Designing a minibinder against the ATP synthase epsilon chain

The site on the ATP synthase epsilon chain posed a problem of mixed chemistry. Hydrophobic side chains on both its strands and a helical face lay among charged residues and exposed backbone groups. The 84-residue minibinder had to cover the nonpolar surface without leaving polar groups stranded.

Target sequence: MTEKKMHLKVLLPTEVLVDEVVSKVIAEARNGAFCLLPRHIDFVAALVPGILVFTTEDKRENYLAVDEGTLVKCGQEVLISVLNGARSTDLEDLKAIVEENFRHLDEYERLTRTALARLEAGVIRRFMELEE

Starting binder: HRPRLLELRVRFQRYPNVLLATLDVKTSDGEEYIFVFEFYDDGNIIIYVQHDGKVRKIEKYANLKTDEEIIDFIVDTVREIAGL

Computed backbone of the complex, before any changes:
């Protein structure tokens, strides 16, 4: 397999939004946008809400609106796990989606996360006990 | 000698076929780590650790059935790698 390709997977809590071979990914972290190419060093980034762009093998640019989440690049694998997302050919629609989703989605997600919050608290509590 | 935990952020999220846990860890010796745990429904576990600008990938298999088992696995892994 050549080093000119990456395998991009974008996960939502409800579905796999993207599972494709790509040559470039552009995403946004808190400290700015970054570009991933196949030879980019491995890294983990926290994504902020914004537009994600990726180039498929047919050399077309594809756009996603994504909520906050995590990006892991390891070798040729790129896994992006976000709270919400949408795919469109119209960039202005995606920008509007990003702007609108955060005012409403944060409250809904907090209400549906009780079991996950218990896991988070359990990890924190376990570490606090070790600090004794 | 052993560093202490200064900052910990923990986030869990459920995705199709995988439970993801992300931990941001800062220790008293000035080290910073990002852990990403991927707990797959088939028992495969992939752990990514970013430290010193490098990513270490660790693959394991464990049939973790309870919340407590998942918590213990995460805590033990973080302690071992971060020297806590």
């Amino acid at each position: 397999m050549t080093e000119k390709k990456m395998h991009l997977k974008v996960l939502l809590p409800t579905e796999v939004l993207v599972d494709e071979v790509v040559s470039k990914v552009i995403a946004e972290a808190r400290n700015g946008a970054f570009c991933l190419l196949p030879r980019h060093i491995d890294f983990v980034a926290a994504l902020v809400p914004g537009i994600l762009v990726f180039t498929t093998e047919d050399k077309r640019e594809n756009y996603l609106a994504v909520d906050e989440g995590t990006l892991v690049k390891c070798g040729q694998e790129v896994l992006i796990s976000v709270l919400n997302g949408a795919r469109s050919t119209d960039l202005e629609d995606l920008k509007a989606i990003v702007e609108e989703n955060f005012r409403h989605l944060d409250e809904y997600e907090r209400l549906t996360r009780t079991a996950l919050a218990r896991l988070e608290a359990g990890v924190i509590r376990r570490f606090m006990e070790l600090e004794e | 000698h052993r560093p202490r935990l200064l900052e910990l952020r923990v986030r869990f999220q459920r995705y199709p076929n995988v439970l993801l846990a992300t931990l941001d860890v800062k220790t008293s010796d000035g080290e910073e780590y990002i852990f990403v745990f991927e707990f797959y429904d088939d028992g495969n576990i992939i752990i990514y650790v970013q430290h010193d600008g490098k990513v270490r990938k660790i693959e394991k298999y464990a049939n973790l059935k309870t919340d407590e088992e998942i918590i213990d696995f995460i805590v033990d892994t973080v302690r071992e790698i971060a020297g806590l």

All structures and binding effects described here came from a computer model, and none was measured. The starting binder set its first strand against the target's helix and the region around target L11 to P13. Its later strands covered target V44, V72 and C74, while its helix lay along target L119 to L130. Every substitution below was in the binder, and each trial was built on the running best and compared with it.

1. Y15P with T22V came out far behind in the prediction. In the binder's first strand, Y15 had packed against target L11, L12, P13, S81 and V82 and hydrogen-bonded to the V82 backbone, whereas proline reached only L11. V22 gained packing on target T70, but binder F12 lost its backbone hydrogen bond to target R113. Proline is compact and fits strands poorly, making it the likelier cause, although the pair did not separate the effects. Neither substitution was kept.

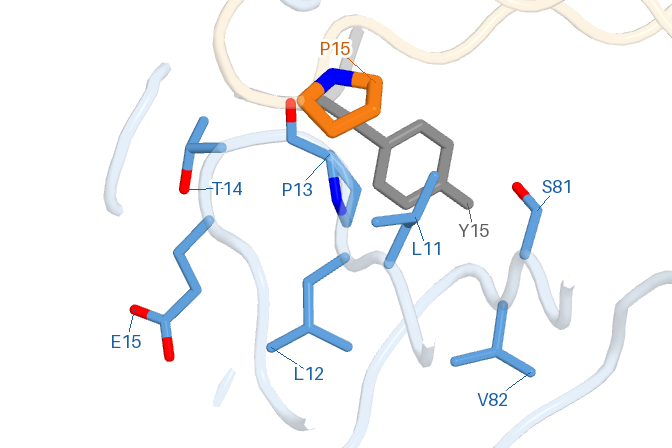
Y15P beside target L11, L12, P13, S81 and V82, with the old side chain in gray, the new one in orange and target residues in blue. In every panel, a dashed line is a polar contact in that particular model; only those that persist from model to model count as bonds in the text.

2. With R14I and Y15L, the modelled interface deteriorated. Binder R14 had only grazed target P13 and L116, and isoleucine packed against T112 and L116. Leucine retained much of the tyrosine's packing but lost target V82, and binder F12 again lost its bond to target R113. The extra hydrophobic contact apparently did not cover these losses, so the starting design remained the running best.

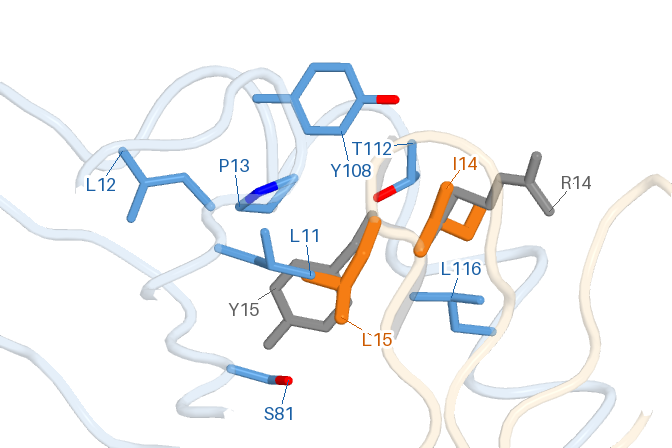
R14I and Y15L near target L11, L12, P13, S81, T112 and L116.

3. E38L was predicted to be advantageous and entered the running best. The glutamate, in the binder's third strand, had made little contact with target L79, while leucine packed against it. Burying a carboxylate beside a hydrocarbon is costly, so a nonpolar neighbor probably suited this spot better.

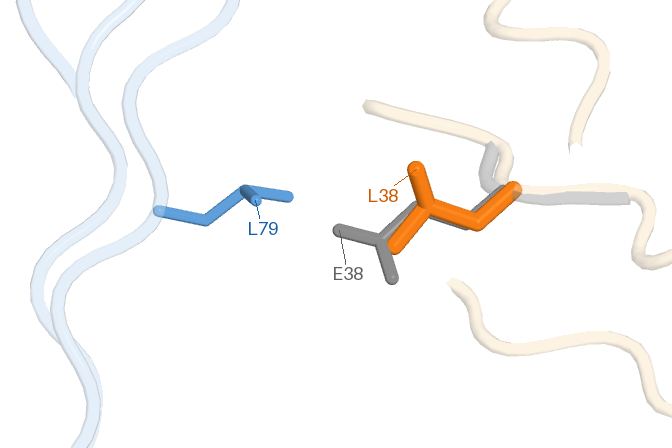
E38L next to target L79.

4. R79N left the prediction essentially unchanged and was not adopted. From the binder's helix, the long arginine had rested on target L130. The shorter asparagine lost that contact and merely brushed target F127, which suggested that this end of the helix contributed little through position 79.

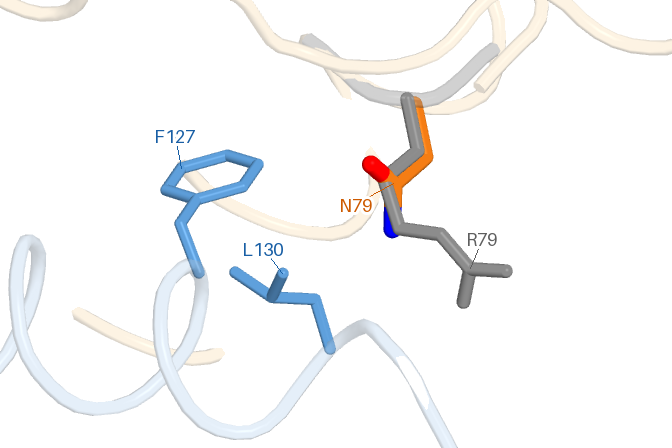
R79N with target F127 and L130.

5. Y48A was predicted to be severely damaging and was discarded. In the binder's fourth strand, the tyrosine had packed on target V72 and C74 and hydrogen-bonded to target E77. With alanine, the model could not place the binder reliably, so there were no new contacts to interpret. A methyl group presumably could replace neither the ring's surface nor its hydroxyl.

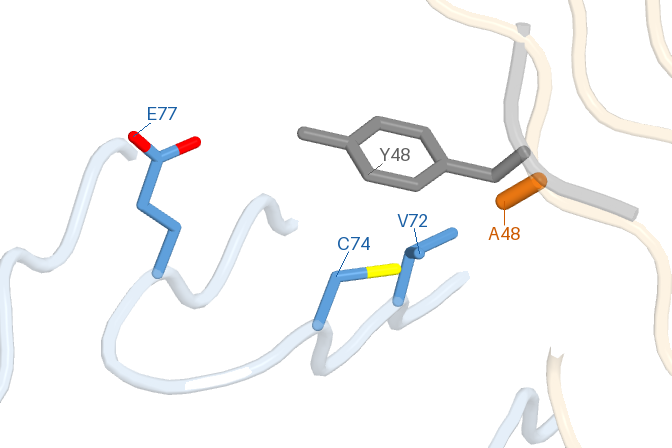
Y48A with target V72, C74 and E77.

6. E68R was tolerated in the prediction, but brought no gain and was not kept. The glutamate on the binder's helix had been only marginally in touch with target R126, and arginine found no consistent partner. A flexible side chain may simply turn toward solvent, which would explain why reversing the charge mattered so little.

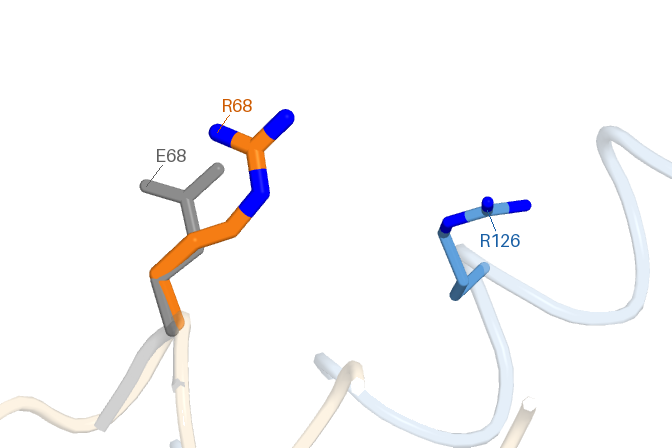
E68R near target R126.

7. Y15I made the modelled interface deteriorate sharply, and the tyrosine stayed. Isoleucine held on to target L11 and L12 but lost P13, S81 and V82, including the hydrogen bond. Binder Q13 also came away from target L83. Isoleucine generally suits strands, so the likely shortfall was in reach and shape.

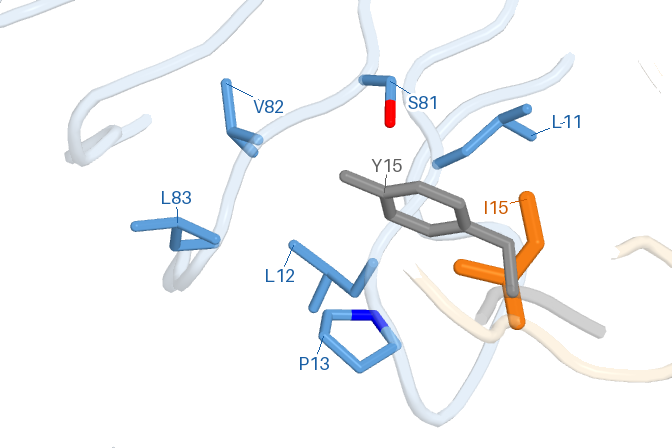
Y15I among target L11, L12, P13, S81, V82 and L83.

8. T22S made no appreciable difference to the prediction and was set aside. In the binder's second strand, threonine and serine alike only skimmed target T70. Removing a methyl group that was scarcely engaged seemed to cost nothing.

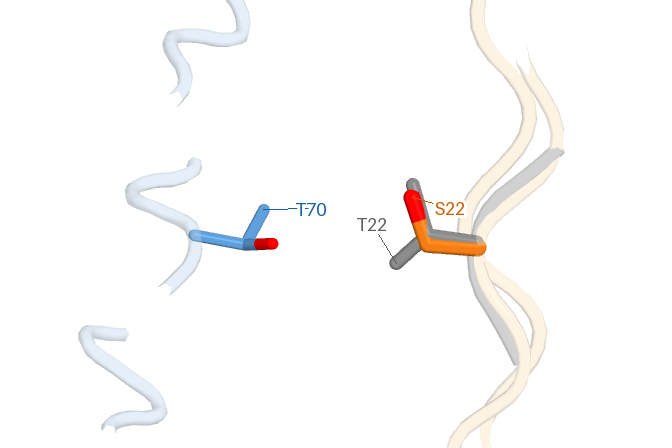
T22S beside target T70.

9. T22V came out ahead in the prediction and was carried forward. Valine has nearly the shape of threonine, with a methyl in place of the hydroxyl, and it turned the glancing contact with target T70 into packing. Binder Q13 lost contact with target P13, but that had also happened in the neutral serine trial. The extra nonpolar surface probably explained the gain, and the result pointed to Y15P as the liability in trial 1.

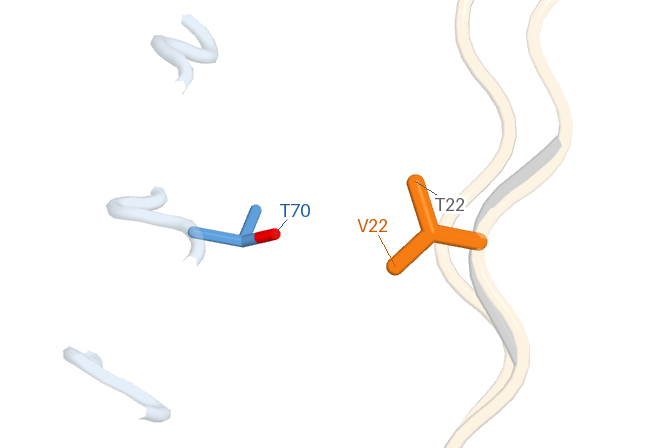
T22V beside target T70.

10. Y15L, this time alone, fell far behind in the prediction and was rejected. Leucine reached only target L11 and L12, giving up the rest of the tyrosine's contacts. Binder Q13 formed hydrogen bonds to target S81 and the V82 backbone, and binder R14 packed on target L116, yet these did not compensate. Like the other replacements, leucine appeared unable to span the patch as the aromatic ring did.

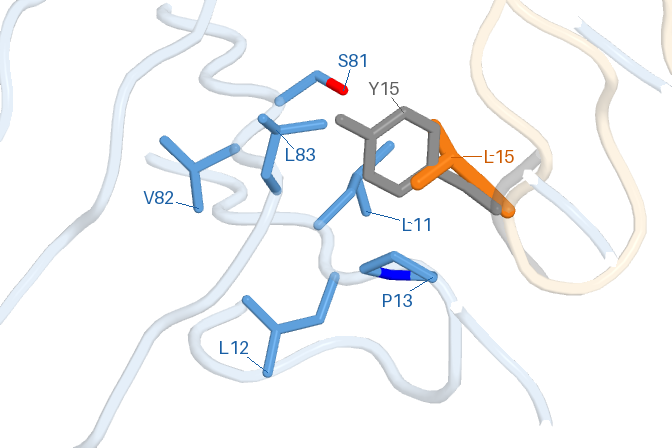
Y15L among target L11, L12, P13, S81, V82 and L83.

11. E68R, repeated on the running best that now carried V22, was again neutral in the prediction. As before, a faint contact with target R126 gave way to no stable contact at all. The glutamate was retained.

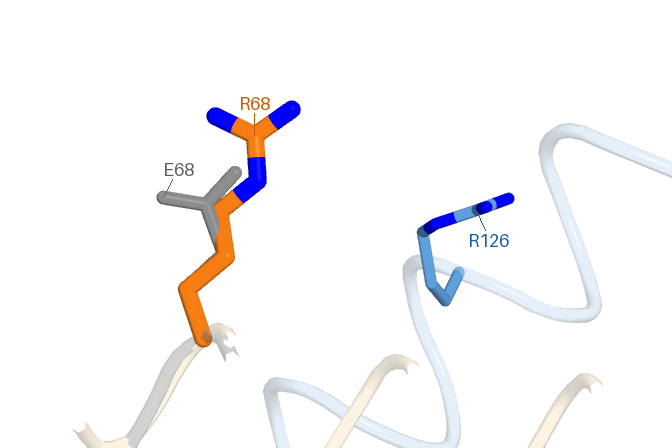
E68R and target R126.

12. D72A was predicted to be tolerated, without displacing the running best. The aspartate on the binder's helix had formed a salt bridge with target R126, which alanine hardly reached. Meanwhile, binder Q13 gained a hydrogen bond to target R113, and binder P16 packed on target P13. These may have offset the loss, or the bridge may have been worth little, as is common where water competes for the charges.

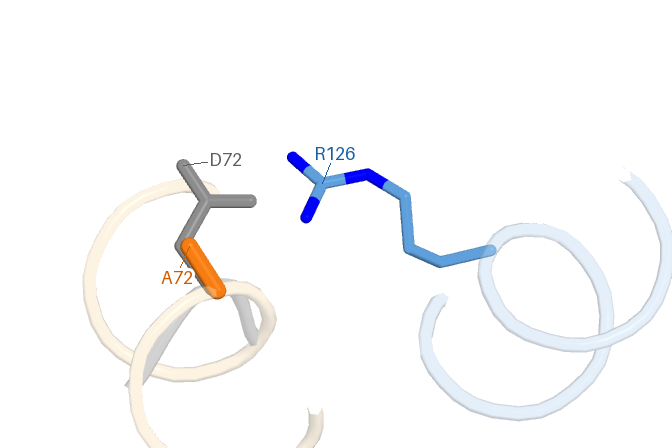
D72A near target R126.

13. With L8M, the modelled interface held level, so leucine stayed. From the first strand, it had packed against target I124 and F127, and methionine kept both while adding V123. Either hydrophobic side chain seemed adequate, with methionine's greater flexibility perhaps cancelling the benefit of its reach.

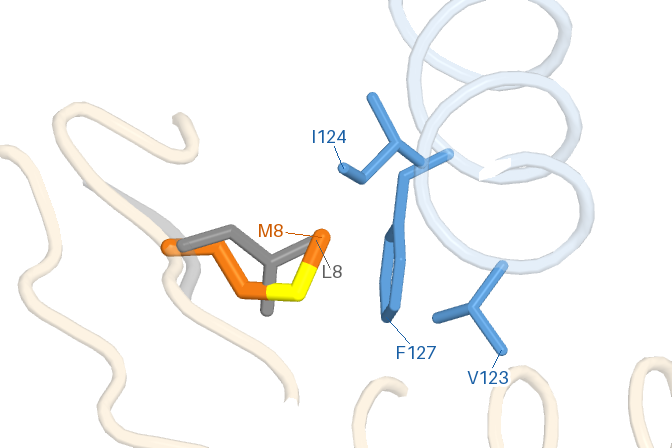
L8M against target V123, I124 and F127.

14. F12I with P16V improved the modelled interface, and both joined the running best. Isoleucine preserved the backbone hydrogen bonds to target R113 and E120 and the packing on L119 and E120, but lost the phenylalanine's contacts with L116 and V123. In the binder's nearby loop, P16 had packed only on target E15. Valine added T14 and formed backbone-to-backbone hydrogen bonds with target L12 and P13. Proline lacks an amide hydrogen, so replacing it plausibly allowed this pairing, though neither substitution was tested alone. Binder Y15 lost its hydrogen bond to target V82, suggesting that its packing was the more important feature.

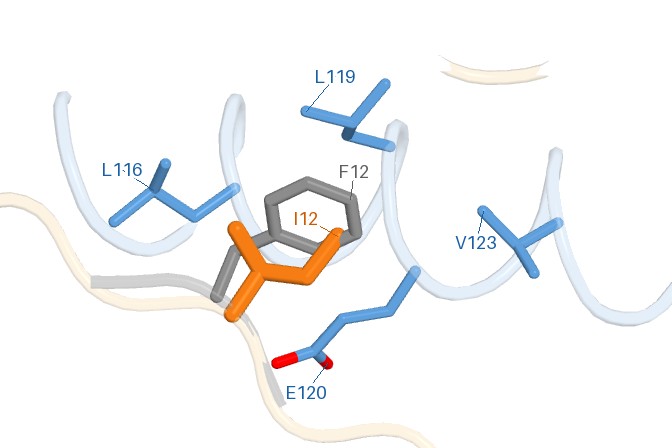
F12I with target L116, L119, E120 and V123.

15. V55Q with I74L came out behind in the prediction, and both were dropped. In the binder's fifth strand, V55 had packed on target D42, F43 and C74. Glutamine kept only D42 and added a hydrogen bond to the target K73 backbone. On the binder's helix, leucine made weaker contact with target V123 than isoleucine had. Binder I34 and Q50 also lost their hold on target V44. Packing thus loosened in both regions, and either substitution could have been responsible.

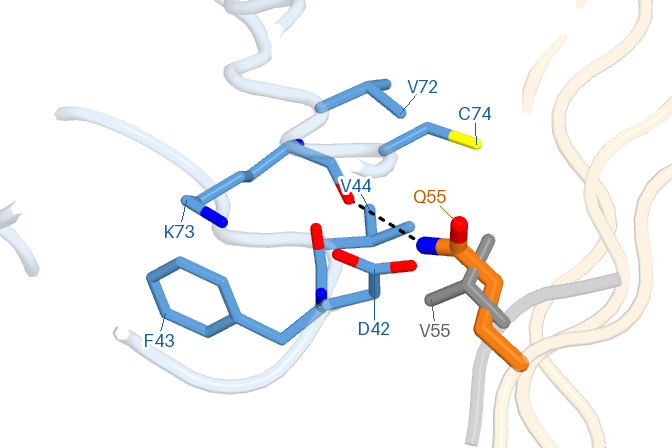
V55Q near target D42, F43, V44, K73 and C74.

16. I12K was predicted to be damaging and was not retained. Lysine still packed on target L119 and E120 and added L116, but the backbone hydrogen bond to target R113 disappeared. No salt bridge with E120 appeared in exchange. A positive charge was probably unwelcome among these leucines and near R113, where both phenylalanine and isoleucine had fitted.

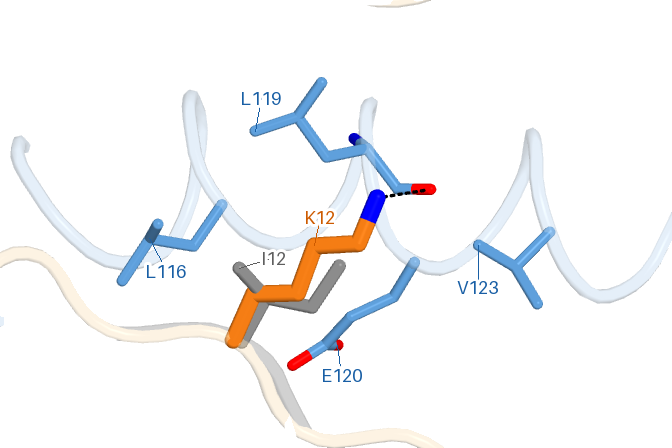
I12K with target L116, L119, E120 and V123.

17. Under Y48M, the modelled interface deteriorated, so tyrosine was kept. Methionine still packed on target V72 and C74 but lost the hydrogen bond to target E77. Binder I34 and V55 also lost contact with target V44 and C74, respectively. The setback was smaller than with alanine, consistent with bulk doing part of the job and the ring and hydroxyl doing the rest.

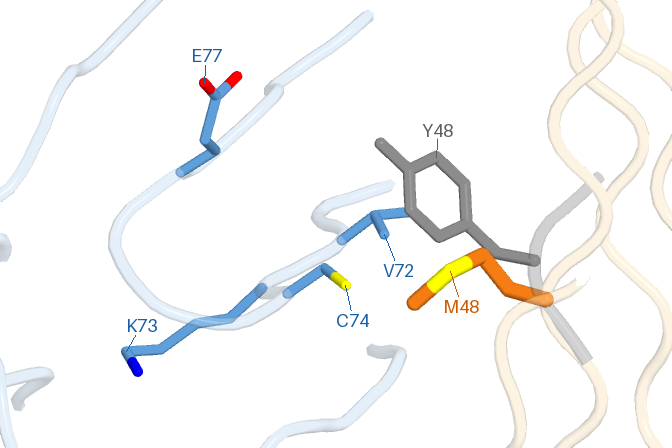
Y48M with target V72, C74 and E77.

The best design overall came from trial 14 and carried F12I, P16V, T22V and E38L. It finished far ahead of the start in the prediction, with a confidently modelled interface.

Final binder: HRPRLLELRVRIQRYVNVLLAVLDVKTSDGEEYIFVFLFYDDGNIIIYVQHDGKVRKIEKYANLKTDEEIIDFIVDTVREIAGL

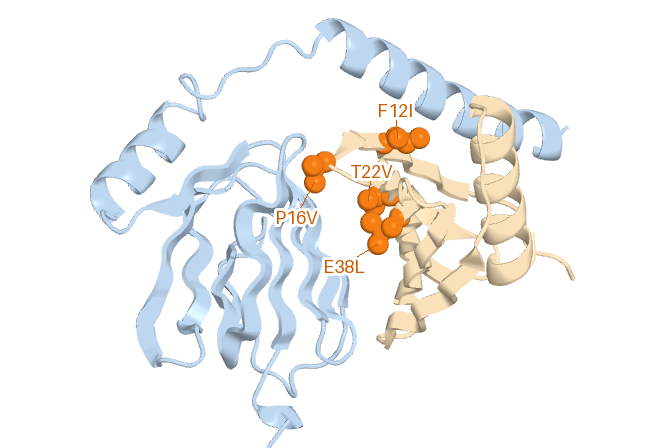
The whole final complex, with the target in pale blue, the binder in pale orange and side chains that differ from the start as orange spheres.

Against this target, the predictions favored tyrosine at two binder positions: 15, spanning target L11 to P13, S81 and V82, and 48, covering target V72 and C74 while bonding to E77. Every smaller or nonaromatic replacement tried there fared worse. They also favored leucine at 38 against target L79 and valine at 22 near target T70, although the latter contact was not evident in the final model. A hydrophobic residue at 12 and valine at 16 worked well together, with their backbones bonded to the target. Leucine or methionine served at 8, and valine at 55 with isoleucine at 74 was preferred to the alternative pair.

The changes to avoid, by these predictions, were trimming either tyrosine, placing lysine at 12 and leaving glutamate at 38. The charged helix positions 68, 72 and 79 each tolerated the substitution tried, even though the first two formed salt bridges with target R126 in the final model. Well-fitted packing and backbone hydrogen bonds appeared to matter more than those charge pairs.